The site on this BclA C-terminal domain-containing protein from Flavonifractor poses a mixed chemical problem. Its strands expose leucine, isoleucine and aromatic side chains, interspersed with serines and backbone polar groups and flanked by charges. A binder has to cover the greasy surface while compensating the polar groups that it cuts off from water.

Target sequence: MVVFPDVTDPTGQITQASPTVIALEPGYYLISYKVSAVFRQANYMQVTPSYNGTTHLETGIYFAVSTAGGSAAGSSFLILRAPAATTFTLTYSGSGDAVDGEINLTILKLRRAL

Starting minibinder, 77 residues: SERIIMAAIAEGLRNQQQVVNDARRTKDPKLKRLFLRHARAFSLQIRRAKEEFPEEEVRHEIRRLEEIDRQVRRLAQ

Computed backbone of the complex, before any changes:
């Protein structure tokens, strides 16, 4: 999924490597994200983060809409420990087409040492 | 900063309560299960985030989380 991050650490430790990929230097991060979409039909949506070389379902979200043309939003946050440099991506899984999907992403590098 | 992490915990607890309220209101059993899974995912992340603080500094947040976890268990029965 394409992400539009609101980054609060300008030191270059948080960079957008591509429209879908955020690159993180080693450290601790607070990551908050919100997802919204409009569905042409009743639908379930799952958004799953991937980082530190694996998928993390425990930091994902589920949201749904029960009517056609409905909108839905979901949010979550996580404390991410990157012991080495990693990417951060979000993957969409849904039961049907979504229209006007949007992701808002806020990332803060924490001062906590590894 | 610690203030920013604490603010995220507080917002997370509010959002978690809203997800639980959505689970309570929905009639569709599949949607209800998805909302309850989302509430449990919040519980995990809030527990991880509070590790940034001594227990005495987050006692209120822990109590609120336990209350919400009880709501989730009742709805899952």
């Amino acid at each position: 999924m394409v992400v539009f991050p609101d980054v609060t650490d300008p030191t270059g430790q948080i960079t957008q490597a591509s429209p879908t990929v955020i690159a993180l230097e080693p450290g601790y991060y607070l990551i908050s994200y919100k997802v919204s979409a409009v569905f042409r039909q009743a639908n379930y949506m799952q958004v799953t983060p991937s980082y530190n070389g694996t998928t993390h379902l425990e930091t994902g979200i589920y949201f749904a809409v029960s009517t056609a043309g409905g909108s839905a939003a979901g949010s979550s946050f996580l404390i991410l420990r990157a012991p080495a440099a990693t990417t951060f991506t979000l993957t969409y899984s849904g039961s049907g087409d979504a229209v006007d999907g949007e992701i808002n992403l806020t990332i803060l590098k924490l001062r906590r040492a590894l | 900063s610690e203030r920013i992490i604490m603010a995220a915990i507080a917002e997370g607890l509010r959002n978690q309560q809203q997800v639980v309220n959505d689970a309570r209101r929905t009639k569709d059993p599949k949607l209800k299960r998805l909302f309850l899974r989302h509430a449990r995912a919040f519980s995990l992340q809030i527990r991880r985030a509070k590790e940034e603080f001594p227990e005495e500094e987050v006692r209120h947040e822990i109590r609120r989380l336990e209350e919400i976890d009880r709501q989730v268990r009742r709805l899952a029965q």

All structures and effects on binding described here come from computation, with none measured in the laboratory. The binder meets the site with its first two helices. Each round makes substitutions in the baseline, the best binder so far, and is judged against it.

Round 1 makes Ala49Pro in helix 2, where the alanine rests against target Phe77 and Ile79. The substitution is predicted to impair binding, and the variant has no reliable bound model. Proline lacks the amide hydrogen that a helix needs, so it probably distorts a close fit that suits alanine.

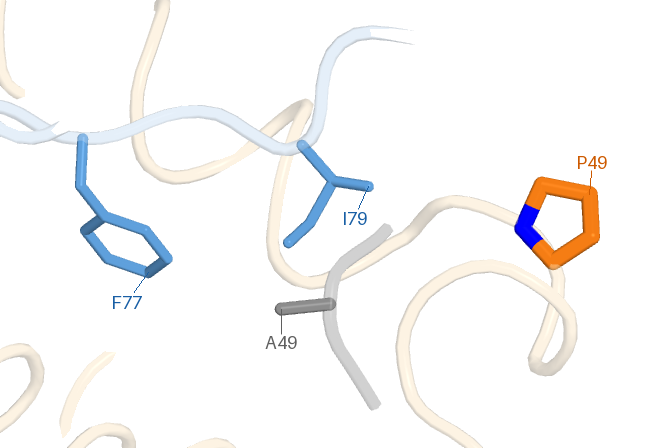
Ala49Pro is overlaid on the baseline pose beside target Phe77 and Ile79, with the old side chain gray, the new one orange and target residues blue. Each close-up shows one of several predicted models, with close polar atoms joined by dashes; the description keeps to bonds found in a majority of the models.

Round 2 combines Asn21Asp + His38Phe. Binder Asn21, in helix 1, has no consistent target partner, while His38, in helix 2, lies against target Ile61 and hydrogen-bonds to the backbone of Tyr62 and Ser75. The pair underperforms in silico and cannot be placed with confidence. Phenylalanine cannot make those hydrogen bonds, a plausible cause, although the two substitutions are not separated.

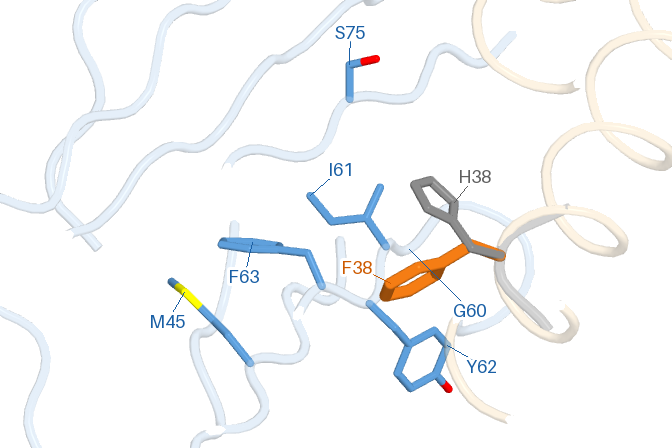
His38Phe is overlaid on the baseline pose among target residues including Gly60, Ile61, Tyr62 and Ser75.

Round 3 tests Arg48Thr, replacing a helix 2 arginine that forms a salt bridge with target Glu58. The change is predicted to be harmful, leaving the binder's position uncertain. Threonine is short, uncharged and less comfortable in a helix, so lost reach, charge or helical stability could each contribute.

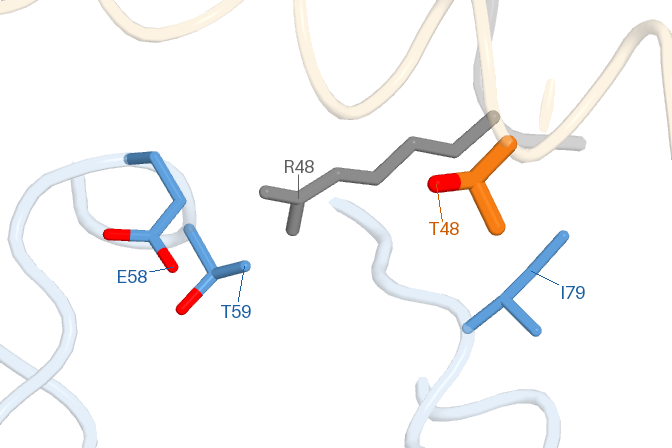
Arg48Thr is shown with target Glu58, Thr59 and Ile79.

Round 4 makes Arg37Val + Gln45His in helix 2. The arginine lies against target Tyr62 and hydrogen-bonds to it; the glutamine bonds to the backbone of target Glu58 and contacts Thr59, Phe77 and Leu78. Together the substitutions are predicted to impair binding, and no dependable pose emerges. A rigid ring may fit poorly where the flexible glutamine sits, but either change could be responsible.

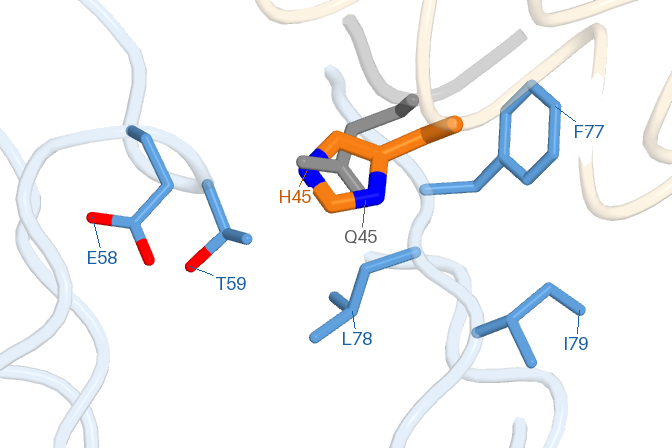
Gln45His appears with target Glu58, Thr59, Phe77, Leu78 and Ile79.

Round 5 applies Arg37Glu to that same partner of target Tyr62. The variant underperforms in silico, with no trustworthy contacts to inspect. A likely explanation is that the new negative charge sits badly near target Glu58, which need not mean that arginine itself is essential.

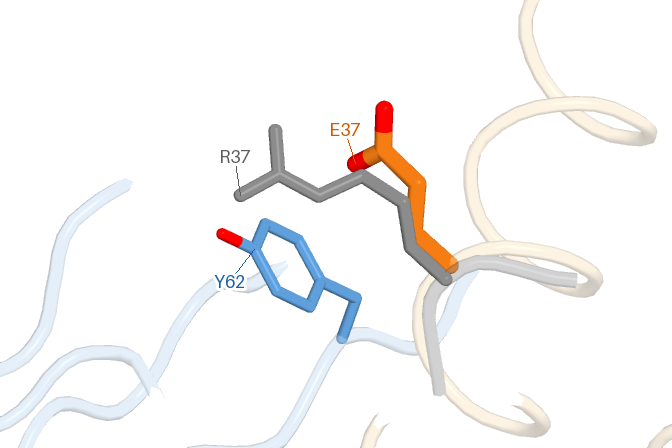
Arg37Glu is shown beside target Tyr62.

Round 6 pairs Glu11Pro + Leu34Ala. Binder Glu11, in helix 1, forms a salt bridge with target Lys34, and binder Leu34, in helix 2, leans on target Tyr44 and Tyr62. The combination is predicted to be harmful, and its docking is unresolved. A disrupted helix, a missing charge pair and reduced cover for the tyrosines are all possible causes.

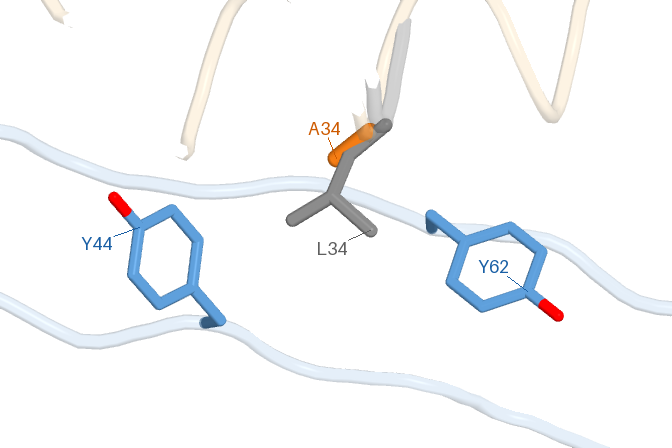
Leu34Ala is overlaid on the baseline pose next to target Tyr44 and Tyr62.

Round 7 introduces Lys30Ile in helix 2, where the lysine only grazes target Tyr44. It is predicted to be harmless but brings no advantage, so it is not kept. The isoleucine finds no lasting partner. Elsewhere, binder Ile5, Arg48 and Glu51 gain contacts with target Leu30, Ile79 and Arg112, respectively, while binder Leu31 leaves target Ala64. The position seems too peripheral to matter much.

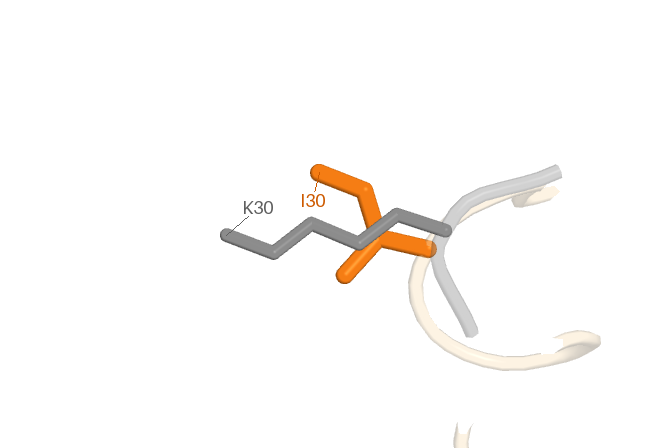
Lys30Ile is shown with the old binder overlaid on the new pose and no target residue near enough to draw.

Round 8 makes Ala8Leu + Arg48Thr, changing a helix 1 alanine that touches target Leu30 along with the arginine paired with target Glu58. The variant underperforms in silico and lacks a convincing bound arrangement. Since Arg48Thr is unfavorable alone, this says little about leucine at binder position 8.

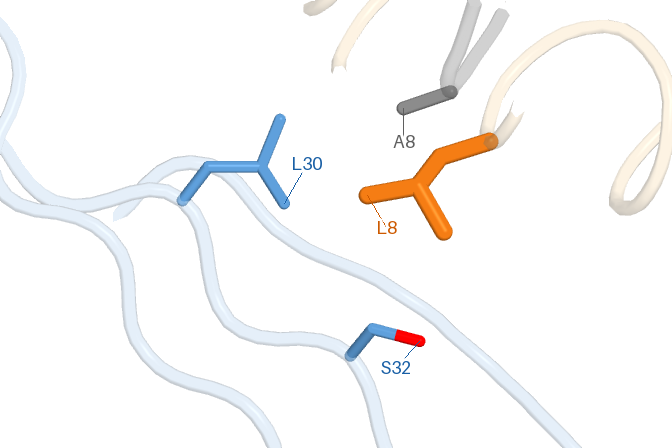
Ala8Leu appears with target Leu30 and Ser32.

Round 9 combines Asp28Leu + Ala49Arg. The aspartate lies in a binder loop without a regular target contact, and the alanine faces target Phe77 and Ile79. The pair is predicted to impair binding, with no secure placement. Crowding a long, charged side chain against that hydrophobic patch may explain it, though the loop change could also contribute.

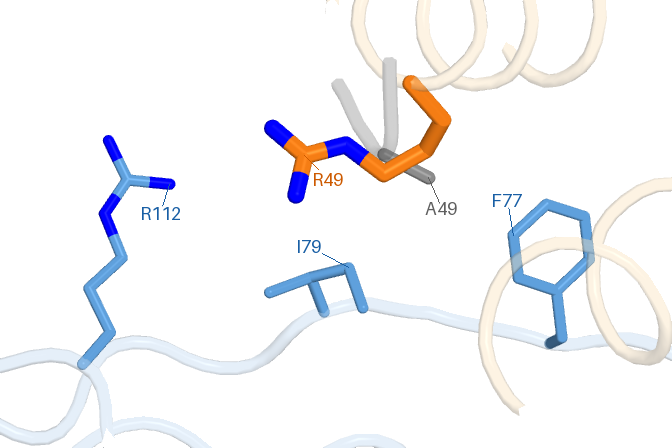
Ala49Arg is shown with target Phe77, Ile79 and Arg112.

Round 10 tests Ala49Lys alone, at the same contact with target Phe77 and Ile79. It is predicted to be harmful, and the complex is again poorly defined. Taken together, the proline, arginine and lysine variants suggest that this position suits a small, nonpolar residue that supports the helix.

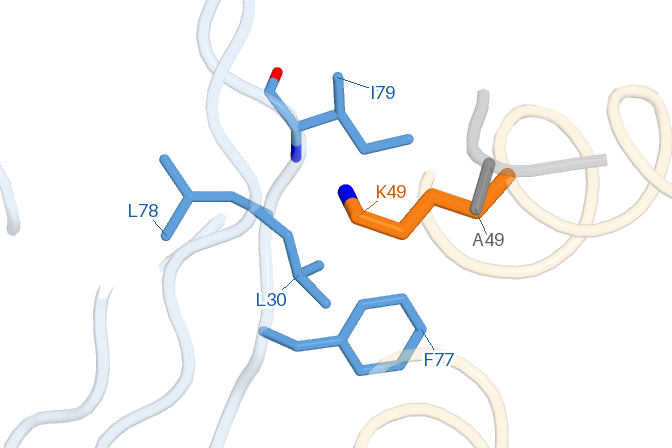
Ala49Lys appears with target Leu30, Phe77, Leu78 and Ile79.

Round 11 makes Ser1Ile at the binder's amino terminus, where serine brushes target Leu108. The variant underperforms in silico and yields no reliable pose. So faint an original contact does not explain the result. The starting design remains the baseline.

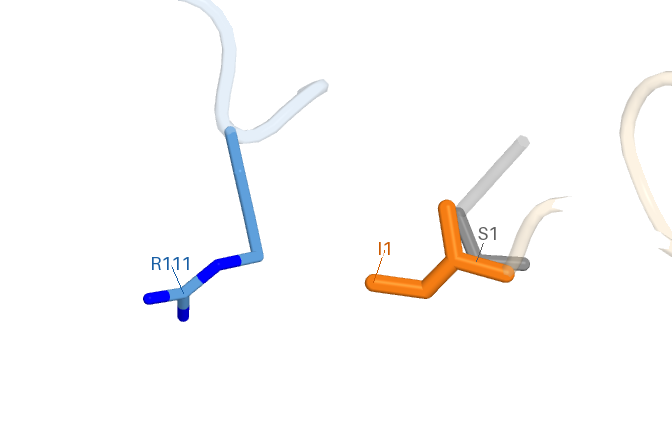
Ser1Ile is overlaid on the baseline pose near target Arg111.

Round 12 introduces His38Gln, replacing the histidine that contacts target Ile61 and the backbone of Tyr62 and Ser75. The substitution is predicted to improve binding and enters the baseline. The glutamine hydrogen-bonds to the backbone of target Gly60 and lies against Tyr62. A flexible amide may satisfy this stretch of backbone more easily than histidine, and phenylalanine offers it no such bond. Binder Ile5, Arg48 and Glu51 gain the same contacts as in round 7, where they brought no net benefit, so those alone are an unlikely explanation.

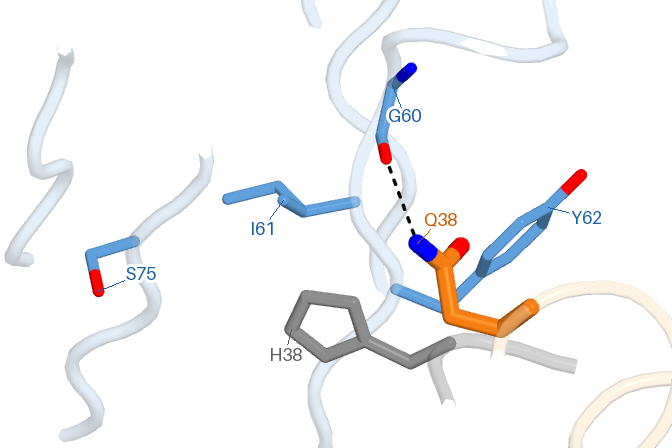
His38Gln is shown with target Gly60, Ile61, Tyr62 and Ser75.

Round 13 pairs Ala8Thr + Ala41Gly. In this baseline, binder Ala8 touches target Leu30 and Phe77, while binder Ala41, in helix 2, sits against target Glu58. The variant outperforms the baseline in silico by a wide margin, and both substitutions are carried forward. The threonine keeps both hydrophobic partners, and the glycine hardly reaches the glutamate. Binder Phe35 gains contact with target Tyr62, while binder Ile5 loses target Leu30. Threonine may fill its space more fully, and glycine may let helix 2 settle against the target loop despite its usual cost to helix stability. Neither is tested alone, so the credit belongs to the pair.

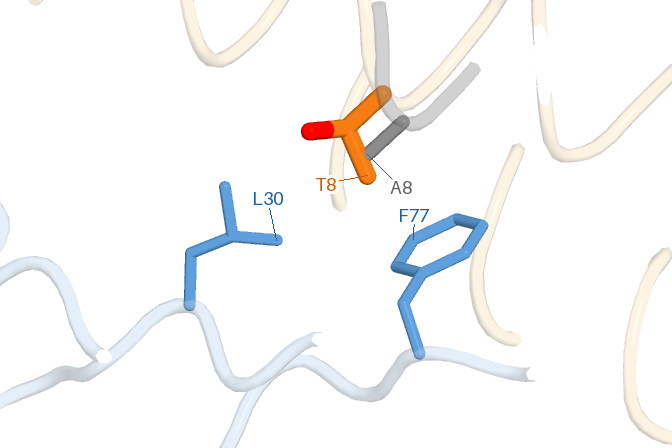
Ala8Thr appears with target Leu30 and Phe77.

Round 14 makes Ile46Ala in helix 2, where isoleucine presses on target Phe77. The change is predicted to impair binding severely, and the binder can no longer be placed reliably. A lone methyl group probably leaves too much of the aromatic ring uncovered.

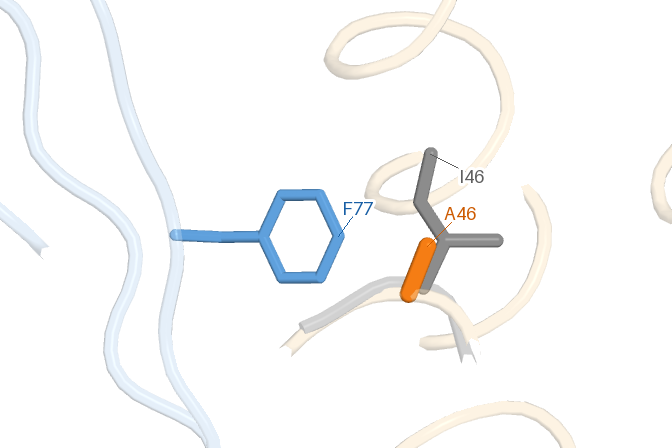
Ile46Ala is shown beside target Phe77.

Round 15 combines Phe42Tyr + Ile46Ser, changing helix 2 residues that contact target Ser76 and Phe77, respectively. The pair is predicted to be very harmful, with no credible bound model. Serine, like alanine, removes hydrophobic bulk from binder position 46, which could account for the loss. The effect of the added tyrosine hydroxyl remains unknown.

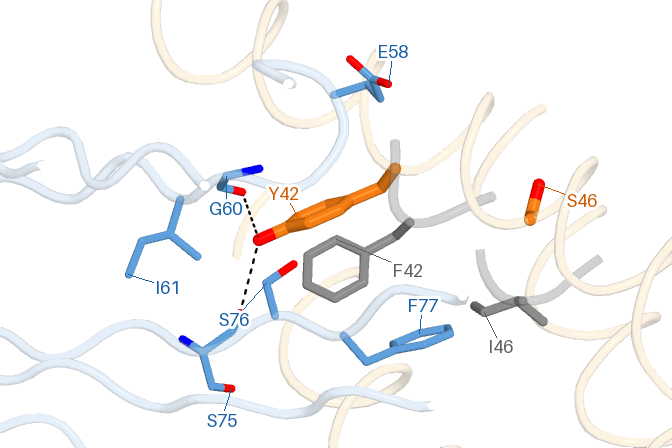
Phe42Tyr + Ile46Ser are shown among target residues including Ile61, Ser75, Ser76 and Phe77.

Round 16 tests Arg37Val, with the arginine now only skimming target Leu57 and Tyr62. It is predicted to leave binding about the same, and the baseline keeps arginine. The valine lightly touches target Leu57 and Glu58. Binder Gln38, whose partners vary between models, trades target Ile61 and the Tyr62 backbone for the Gly60 backbone. Tolerance of valine fits the idea that glutamate's charge is the trouble in round 5. It also casts suspicion on Gln45His in round 4, although the baseline has since changed.

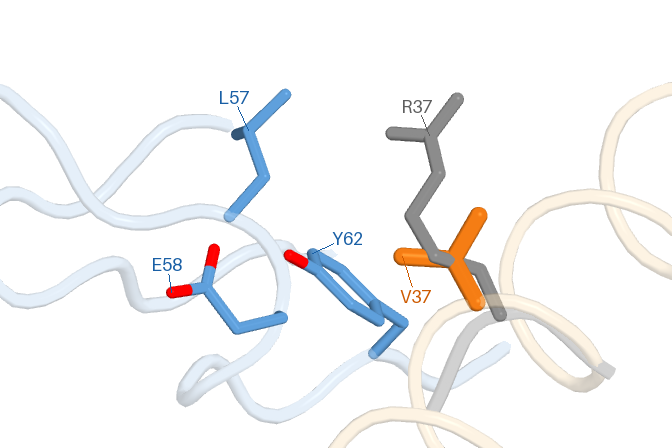
Arg37Val appears with target Leu57, Glu58 and Tyr62.

Round 17 introduces Asp22Arg in helix 1, where aspartate has no persistent contact with the target. The substitution is predicted to be helpful and joins the baseline. The arginine hydrogen-bonds to the backbone of target Tyr62. Binder Glu11 and Asn15 gain hydrogen bonds to target Ser75, and binder Arg37 meets target Glu58. Meanwhile, binder Ile4 leaves target Leu108, and binder Gln38 loses target Ile61 and the Tyr62 backbone. Arginine probably helps because it can reach a backbone carbonyl and donate a hydrogen bond, which the short, acidic aspartate cannot.

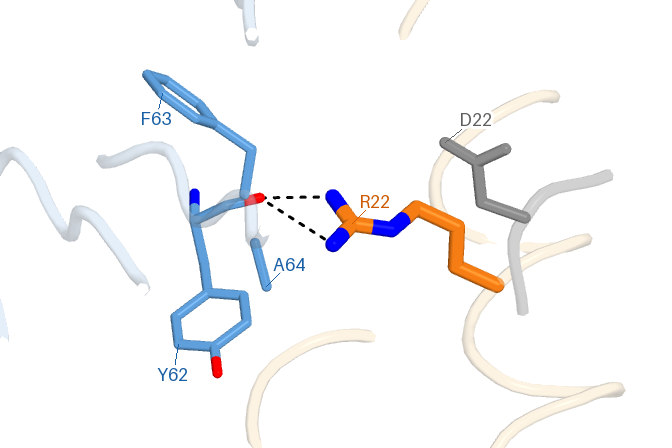
Asp22Arg is shown with target Tyr62, Phe63 and Ala64.

Round 18 makes Ser1Thr, with the serine now resting on target Leu108. The change is predicted to be harmless, without a gain, and is not adopted. Threonine keeps the same contact, presumably because it resembles serine in size and polarity more than isoleucine does.

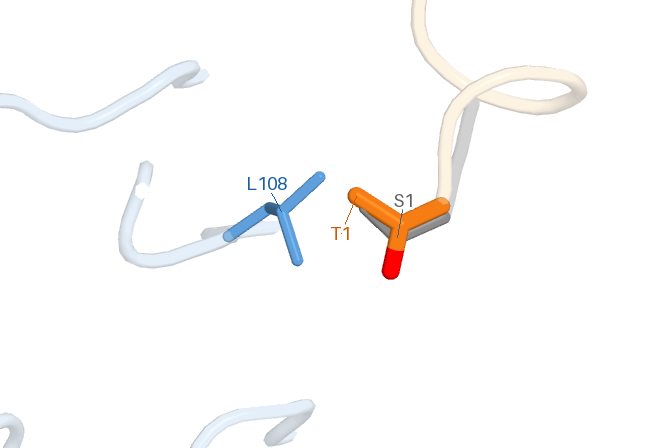
Ser1Thr appears beside target Leu108.

The best design overall comes from round 17 and carries Ala8Thr + Asp22Arg + His38Gln + Ala41Gly. It far outperforms the starting design in silico, and its interface is modelled with confidence.

Final sequence: SERIIMATIAEGLRNQQQVVNRARRTKDPKLKRLFLRQARGFSLQIRRAKEEFPEEEVRHEIRRLEEIDRQVRRLAQ

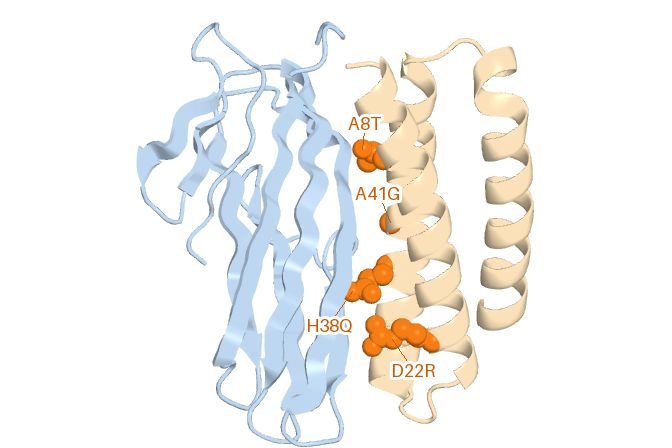
The whole final complex is shown with the target pale blue, the binder pale orange and the side chains that differ from the start as orange spheres.

The predictions favor a binder that closely covers the hydrophobic patch of target Leu30, Phe77 and Ile79. That calls for nonpolar bulk at binder position 46 and a small residue at 49, with binder Thr8, Phe42 and Gln45 completing the cover. Binder Thr8 and Gly41 are best kept together, since their predicted benefit is known only as a pair. On either side, binder Leu31, Leu34 and Phe35 gather around target Tyr62, and binder Ile5 covers target Leu108 and Leu110.

Around this core, the models favor flexible hydrogen-bond donors that reach the target's backbone: binder Gln38 to target Gly60, binder Arg22 to target Tyr62, and binder Gln45 and Arg48 to target Ile79. Binder Asn15 likewise engages target Ser75. Complementary charges line the rim, with binder Glu11 facing target Lys34 and binder Glu51 and Glu52 facing target Arg112, though neither these residues nor Asn15 are tested singly. Binder position 30 tolerates isoleucine, 37 valine and 1 threonine. The predictions argue against proline in the contacting helices, long charged residues at binder position 49, small ones at 46, threonine at 48, glutamate at 37, isoleucine at 1 and, less certainly, a nonpolar ring at 38.